The target is a helix-turn-helix transcriptional regulator from Actinomycetota, or possibly one domain of it. We are looking at a site formed by its strands, with neighboring loops and helices at the edges, and our binder is a nanobody.

The target sequence: MARDSSGKQLDLLLLSALSAEPAHGYAVIEELRRRSEGFFDLPESTVYPALHRLEQSKLVDSEWAEVGGRKRRIYRLTDEGRSALRERRREWTRLRRGIGAAIGEAG

The starting nanobody: QVQLVESGGGLVQPGRSLRLSCAASGYTISGRYTAWYRQAPGKQRELVASILGRGNTSYADSVKGRFTISRDNGKNTVYLQMNSLKPEDTAVYYCNVELRSYWGQGTQVTVSS

Predicted structure:
Amino acid sequence: MARDSSGKQLDLLLLSALSAEPAHGYAVIEELRRRSEGFFDLPESTVYPALHRLEQSKLVDSEWAEVGGRKRRIYRLTDEGRSALRERRREWTRLRRGIGAAIGEAG
Amino acid sequence: QVQLVESGGGLVQPGRSLRLSCAASGYTISGRYTAWYRQAPGKQRELVASILGRGNTSYADSVKGRFTISRDNGKNTVYLQMNSLKPEDTAVYYCNVELRSYWGQGTQVTVSS
């Protein structure tokens, strides 16, 4: 449960970071750090395996490309990835509401 | 020296089509990532379409099914075919290579009665 929830949260963060536009992996890490004001300061050893899993599941595409004269792997949401992001945002909202009810509203 | 020159914009009525071109020099588009972005007045620039070096395409939800990105390697040019244009498509359209590293000057598309 806890490990599975952590993996789902990581997927949600990565899909969200790619939702506006493609990015190389380090840019994804920096964007999550910036958006969360430092709360998410994820190491490459966590982020890159997750991006590869998302690509294997066809939620993300990637390829090597030149970026600013340097070769970098760029990542992009597929159409299936956009659908998954919407679904996982709905799941997160339901979980957040449920937890709030259990700990704030119930007592 | 990467230079990107967009063309093909203009004023058109709703429901009509336009084909934008992005001619590249100092950069070979064959086998490489290219994207079209647009920026409407008062809004942030947004990704419209992209094509990977290997040919896979991706589109913003607002344009999917109406717009098609493609390449002509012989002319070193990327195209955006825009069908069924709507007033909400009004914007300056920019060609982009190397993941936001190089931009053209843009071409204005205005969709109005």

Nothing here is measured in a lab: every structure and every outcome is computed. Numbering runs sequentially along each chain, with no antibody scheme.

At the start, the binder's CDR2 lies against target strand residues D61, S62, E63 and R76. CDR3 reaches the target's E21 to A23 and E66 to G68, while Y33 in CDR1 rests on target P22 and I74. The framework joins in: Y37 and L47 meet target E21, and K64 and the binder's own D61 pair with target D79 and R86, respectively. We compare each mutant with the parent, meaning the best design so far.

## Mutant 1: L52G and R54K

We begin in CDR2 with L52G and R54K. L52 packs against target D61, E63 and R76, and R54 hydrogen bonds to the target's S62 backbone and, through its own backbone, to E63.

Predicted affinity decreases sharply, and the mutant has no reliable placement on the target. Glycine removes a packing side chain and loosens the loop, while lysine offers fewer hydrogen bond donors than arginine. Either could be responsible.

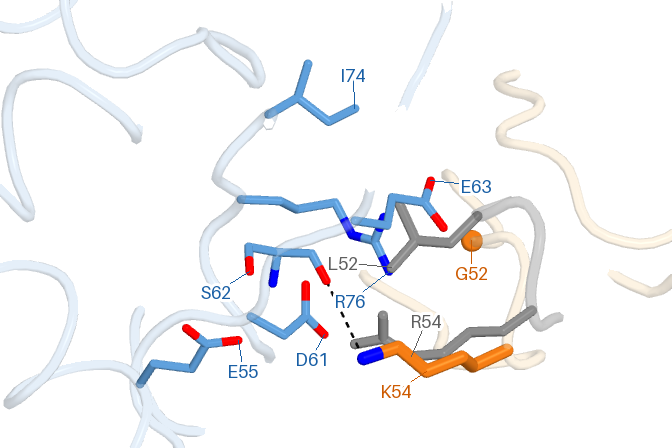
L52G and R54K near target D61, S62, E63 and R76, with old side chains in gray, new ones in orange and target residues in blue. Dashes in these pictures mark polar contacts in a single prediction; the description keeps to bonds found in a majority of the models.

## Mutant 2: G53L

Between those positions comes G53L. The glycine's backbone makes a hydrogen bond to target E63.

This mutant scores far below the parent and yields no trustworthy pose. Glycine can adopt backbone angles that leucine finds costly, so the loop may need that freedom, or may simply lack room for a side chain.

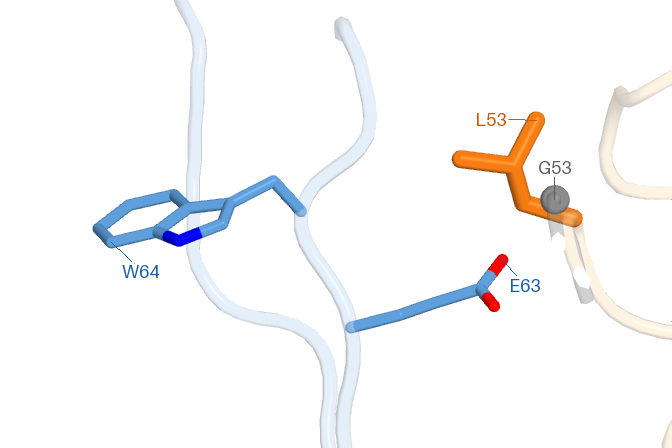
G53L beside target E63 and W64.

## Mutant 3: G53L and E98D

Now G53L, at that same backbone contact, is paired with E98D in CDR3. E98 lies against target V67 and the like-charged E66, and hydrogen bonds to the backbone of G68.

The pair is strongly disfavored by the calculation, again without a dependable pose. G53L does this by itself, so we learn only that the shorter acid does not rescue it.

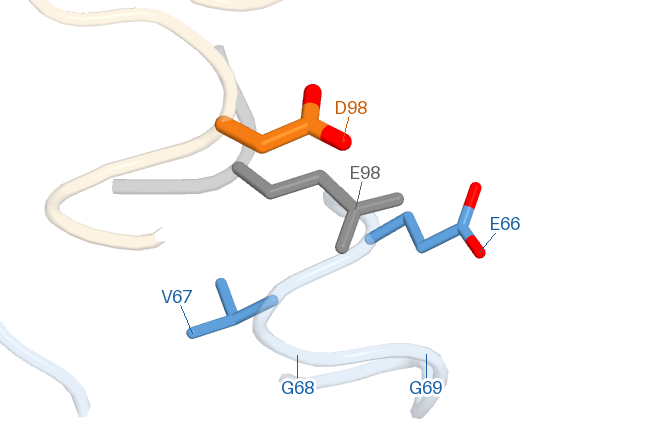
E98D near target E66, V67, G68 and G69.

## Mutant 4: S58A and R100N

Next are S58A and R100N. S58 rests on target R76. R100, in CDR3, packs and forms a salt bridge with target E21 and hydrogen bonds to the P22 backbone.

Predicted affinity is essentially unchanged, and we keep the parent. A58 touches target R76 and T78, and N100 holds E21 by a hydrogen bond alone. The binder's Y37 loses its bond to E21, and L47 its contact with P22. The salt bridge appears dispensable here, although the two replacements could be offsetting each other.

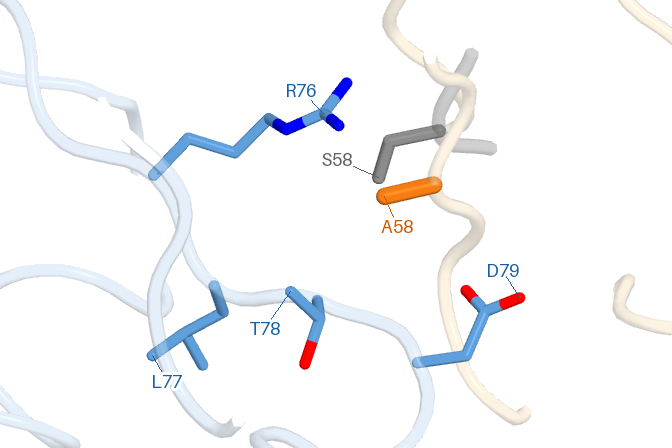
S58A alongside target R76, L77, T78 and D79.

## Mutant 5: I51V and N56I

Here we have I51V and N56I, both in CDR2. I51 only grazes target R76, whereas N56 hydrogen bonds to it through the binder's backbone.

The modelled interaction gets much weaker, leaving no credible pose. A branched, nonpolar isoleucine may suit this polar spot poorly, or the smaller valine may support the loop less well. We cannot separate the two.

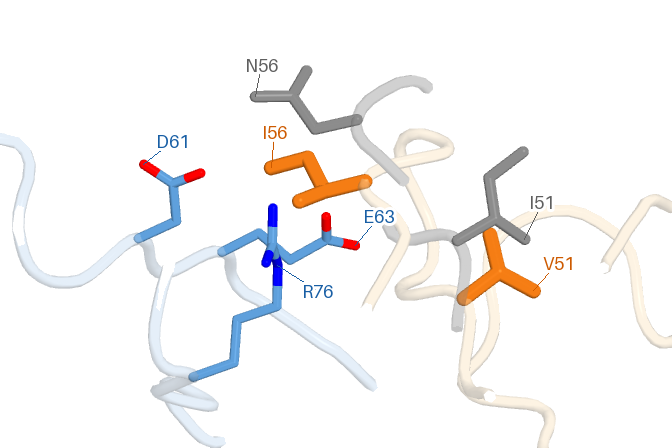
N56I and I51V near target D61, E63 and R76.

## Mutant 6: S50D

With S50D we stay near target R76, which S50 engages through both backbone and side-chain hydrogen bonds.

The calculation favors this mutant, and it becomes the parent. D50 forms a salt bridge with R76, and placing a negative charge against that arginine is the likely source of the gain. The binder's S58 also acquires hydrogen bonds to target D79 and R82, while L47 slips off P22.

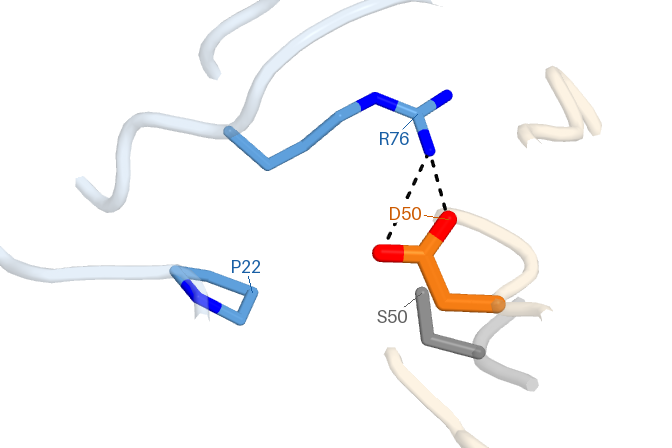
S50D with target R76 and P22.

## Mutant 7: Y33R and L52F

On the D50 parent, consider Y33R and L52F. Y33 covers target P22 and I74, and L52 lies on target D61, E63 and R76.

Together they score well below the parent, by a large margin. R33 keeps P22 but leaves I74. F52 adds target S62, and the binder's N56 gains a bond to target D61, but R54 loses its backbone bond to E63 and S58 its bonds to D79 and R82. Arginine may cover the nonpolar patch less well than tyrosine, though this mutant alone cannot assign the blame.

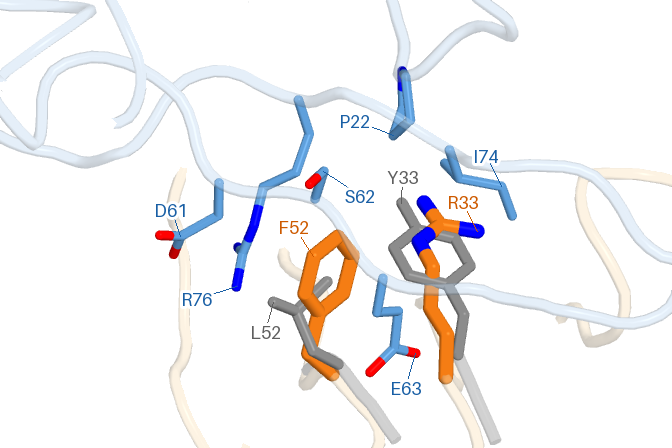
L52F and Y33R among target P22, D61, S62, E63, I74 and R76.

## Mutant 8: R54G and T57K

The next replacements are R54G and T57K. In this parent, R54 makes salt bridges with target D61 and E63, besides its hydrogen bonds to S62 and E63. T57 hardly reaches target R76.

Predicted affinity decreases. G54 retains only the backbone bond to E63, K57 remains at the margin, and the binder's S58 lets go of target R82. Removing a positive charge from two acids is a plausible cause, but the lysine may contribute too.

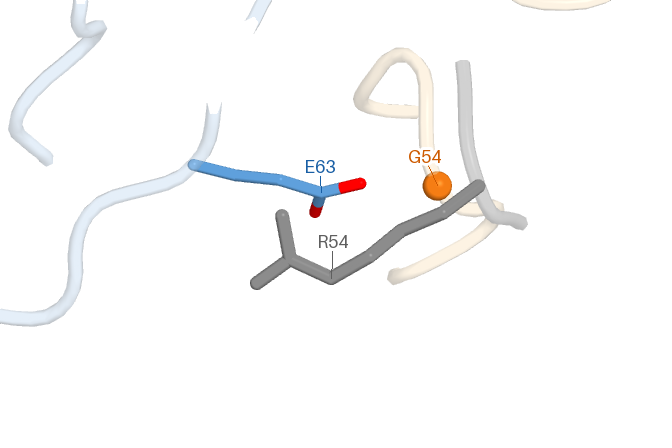
R54G by target E63, with the old binder laid onto the new pose.

## Mutant 9: S58D

Now take S58D. The serine packs on target R76 and T78 and hydrogen bonds to D79, R82 and the backbone of L77.

The mutant is heavily disfavored by the calculation and finds no convincing pose. Aspartate cannot donate a hydrogen bond as the serine hydroxyl does, and it would bring a negative charge close to target D79. Both may matter.

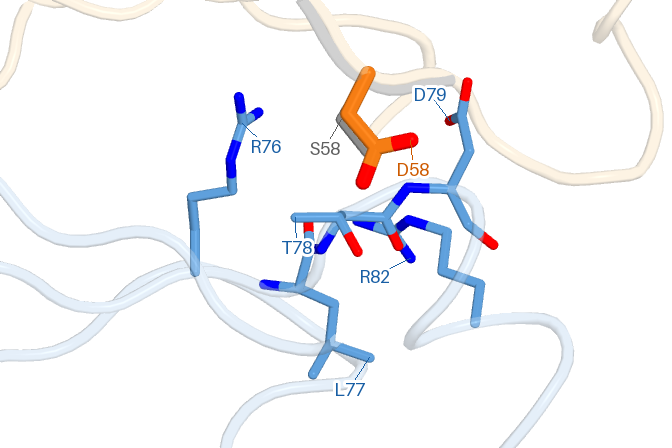
S58D near target R76, L77, T78, D79 and R82, with the mutant laid onto the earlier design's pose.

## Mutant 10: S58N and E98N

This mutant carries S58N and E98N. S58 has the contacts we just saw, and E98 sits against target E66, acid beside acid.

The modelled interaction becomes far weaker, with no reliable pose. Neutralizing E98 should ease repulsion, yet any such benefit is hidden. Asparagine may be too large at 58, or a poor substitute at 98.

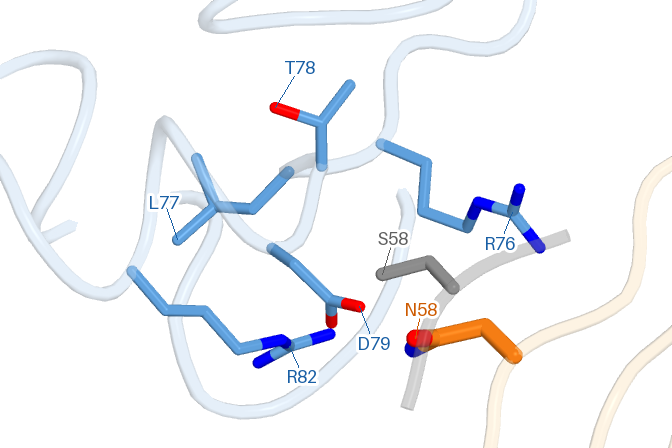
S58N near target R76, L77, T78, D79 and R82.

## Mutant 11: E98P

E98P changes that CDR3 position alone, where the glutamate packs against the like charge of target E66.

We see a large decrease in predicted affinity, and the binder's placement becomes uncertain. Proline removes the charge, but it also restricts the backbone and lacks an amide hydrogen, so it may distort CDR3.

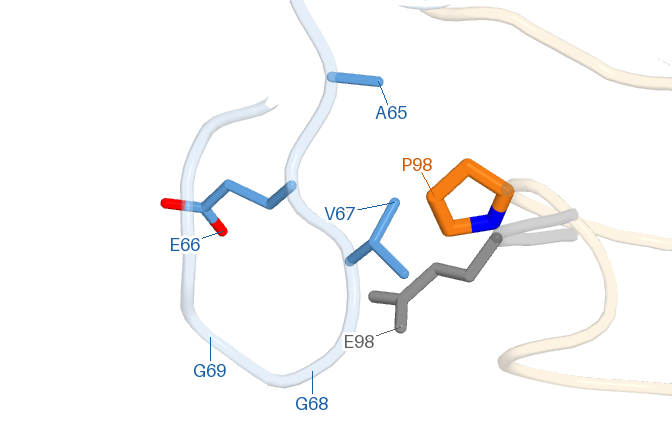
E98P beside target residues A65 through G69.

## Mutant 12: L52F

Here is L52F by itself, replacing the leucine that rests on target D61, E63 and R76.

It scores above the parent and is carried forward with D50. The ring keeps those contacts and extends to target S62 and I74, probably covering the strands more fully. The binder's L47 gains contact with target E21, while S58 gives up its bonds to L77, D79 and R82, which are evidently not essential. Since mutant 7 differs from this one only by Y33R, we can now attribute its loss to that replacement.

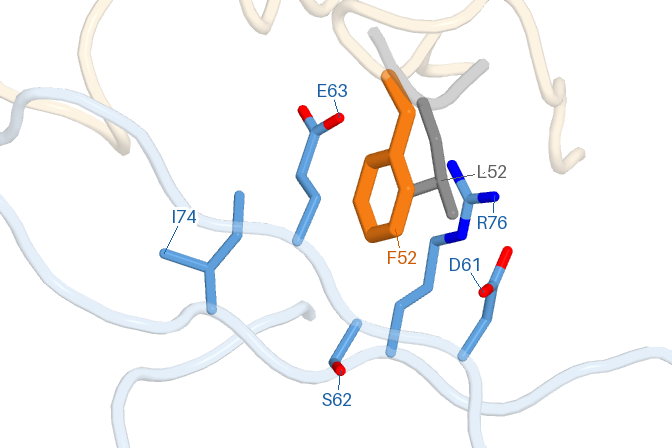
L52F against target D61, S62, E63, I74 and R76.

## Mutant 13: S58D with F52 in place

We return to S58D, now in a parent whose serine merely packs on target R76.

The modelled interaction gets weaker, though this time we have a pose to inspect. D58 still touches R76 and forms a salt bridge with target R82, but it also approaches target D79. The binder's K64 ends up near the like-charged R82 as well. These repulsions seem to outweigh the new bridge, consistent with aspartate faring poorly in both parents.

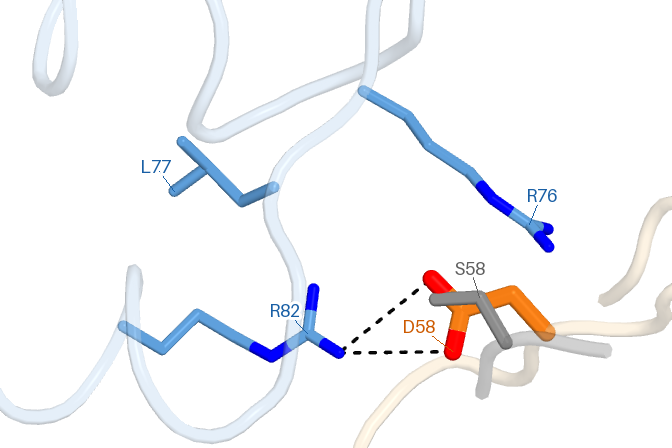
S58D with target R76, L77 and R82.

## Mutant 14: D50S and L99F

Consider D50S together with L99F. D50 holds the salt bridge to target R76, and L99 in CDR3 nestles among target P22, A23, V67 and I74.

The calculation disfavors the pair by a wide margin and gives no dependable pose. Returning to serine surrenders an earlier gain, and phenylalanine may crowd the space leucine occupies. How much each contributes is unknown.

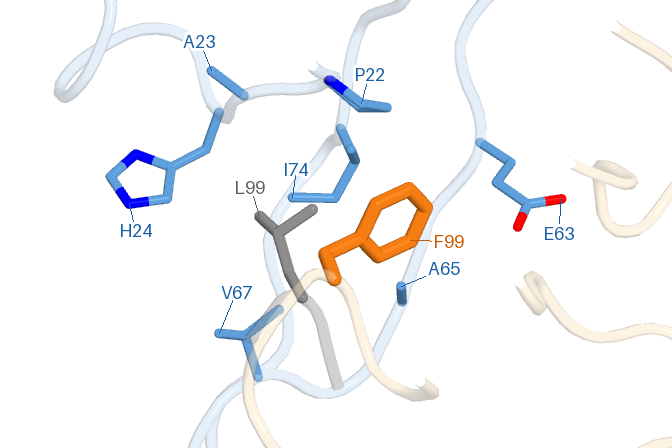
L99F among target P22, A23, H24, V67 and I74.

## Mutant 15: T57Y

T57Y replaces a CDR2 threonine that only brushes target R76.

Predicted affinity decreases steeply. The tyrosine makes just as little contact with R76, and the binder's Y33 loses its packing on target I74. These small differences do not explain so large a drop.

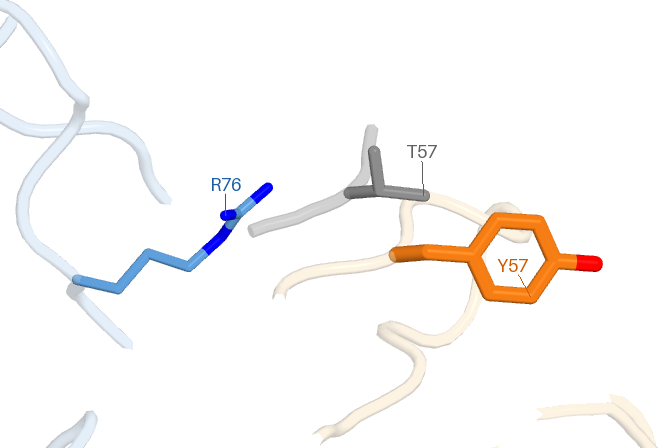
T57Y near target R76.

## Mutant 16: N56S and S101E

Now we have N56S and S101E. N56 hydrogen bonds to target D61 and, through its backbone, to R76. S101, in CDR3, scarcely touches target V67 and G68.

The modelled interaction gets stronger, and both replacements are kept. S56 trades the bond to D61 for an additional one to R76, and E101 packs on V67 and G68. The binder's R54 moves near the like-charged R76, apparently at a tolerable cost. Either new contact could account for the gain.

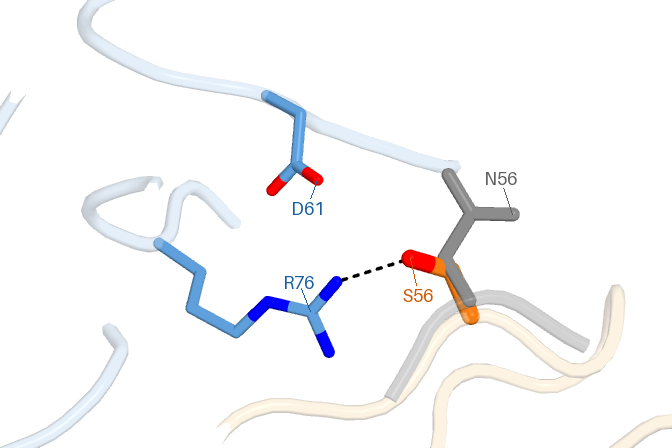
N56S beside target D61 and R76.

## What the target wants

The best design overall is mutant 16, carrying S50D, L52F, N56S and S101E. Its predicted affinity is far above the start's, and its interface is modelled with confidence.

Its sequence: QVQLVESGGGLVQPGRSLRLSCAASGYTISGRYTAWYRQAPGKQRELVADIFGRGSTSYADSVKGRFTISRDNGKNTVYLQMNSLKPEDTAVYYCNVELREYWGQGTQVTVSS

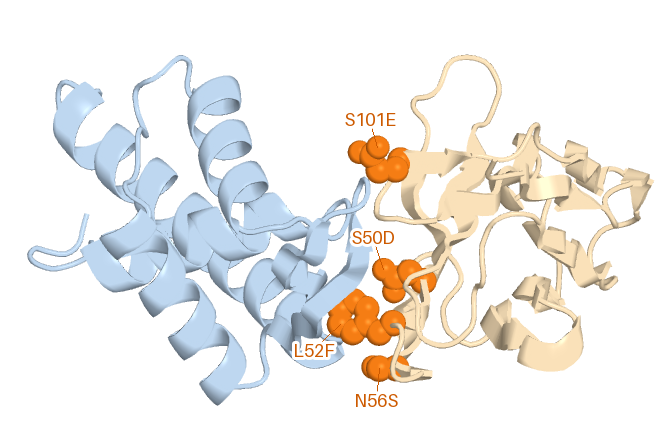
The final complex, with the target in pale blue, the binder in pale orange and side chains that differ from the start as orange spheres.

The predictions put CDR2 at the center. They favor an acid at binder position 50 to pair with target R76, an aromatic ring at 52 to cover the strands, and glycine at 53. Arginine at 54 seems well matched to target D61 and E63, and a small, uncharged residue suits 58.

Around that center, they favor keeping Y33 on target P22 and I74, and L99 on the adjoining nonpolar patch, although the evidence for L99 comes from a double mutant. Serine at 56 and glutamate at 101 are likewise supported only as a pair. The binder's R32, D61, K64 and R100 add salt bridges to target E66, R86, D79 and E21, respectively, but only R100 is tested, and it appears replaceable.

The predictions argue against leucine at 53, arginine at 33, tyrosine at 57, aspartate at 58 and proline at 98. On this mixed-charge surface, a new salt bridge seems to help only when the neighboring charges suit it too.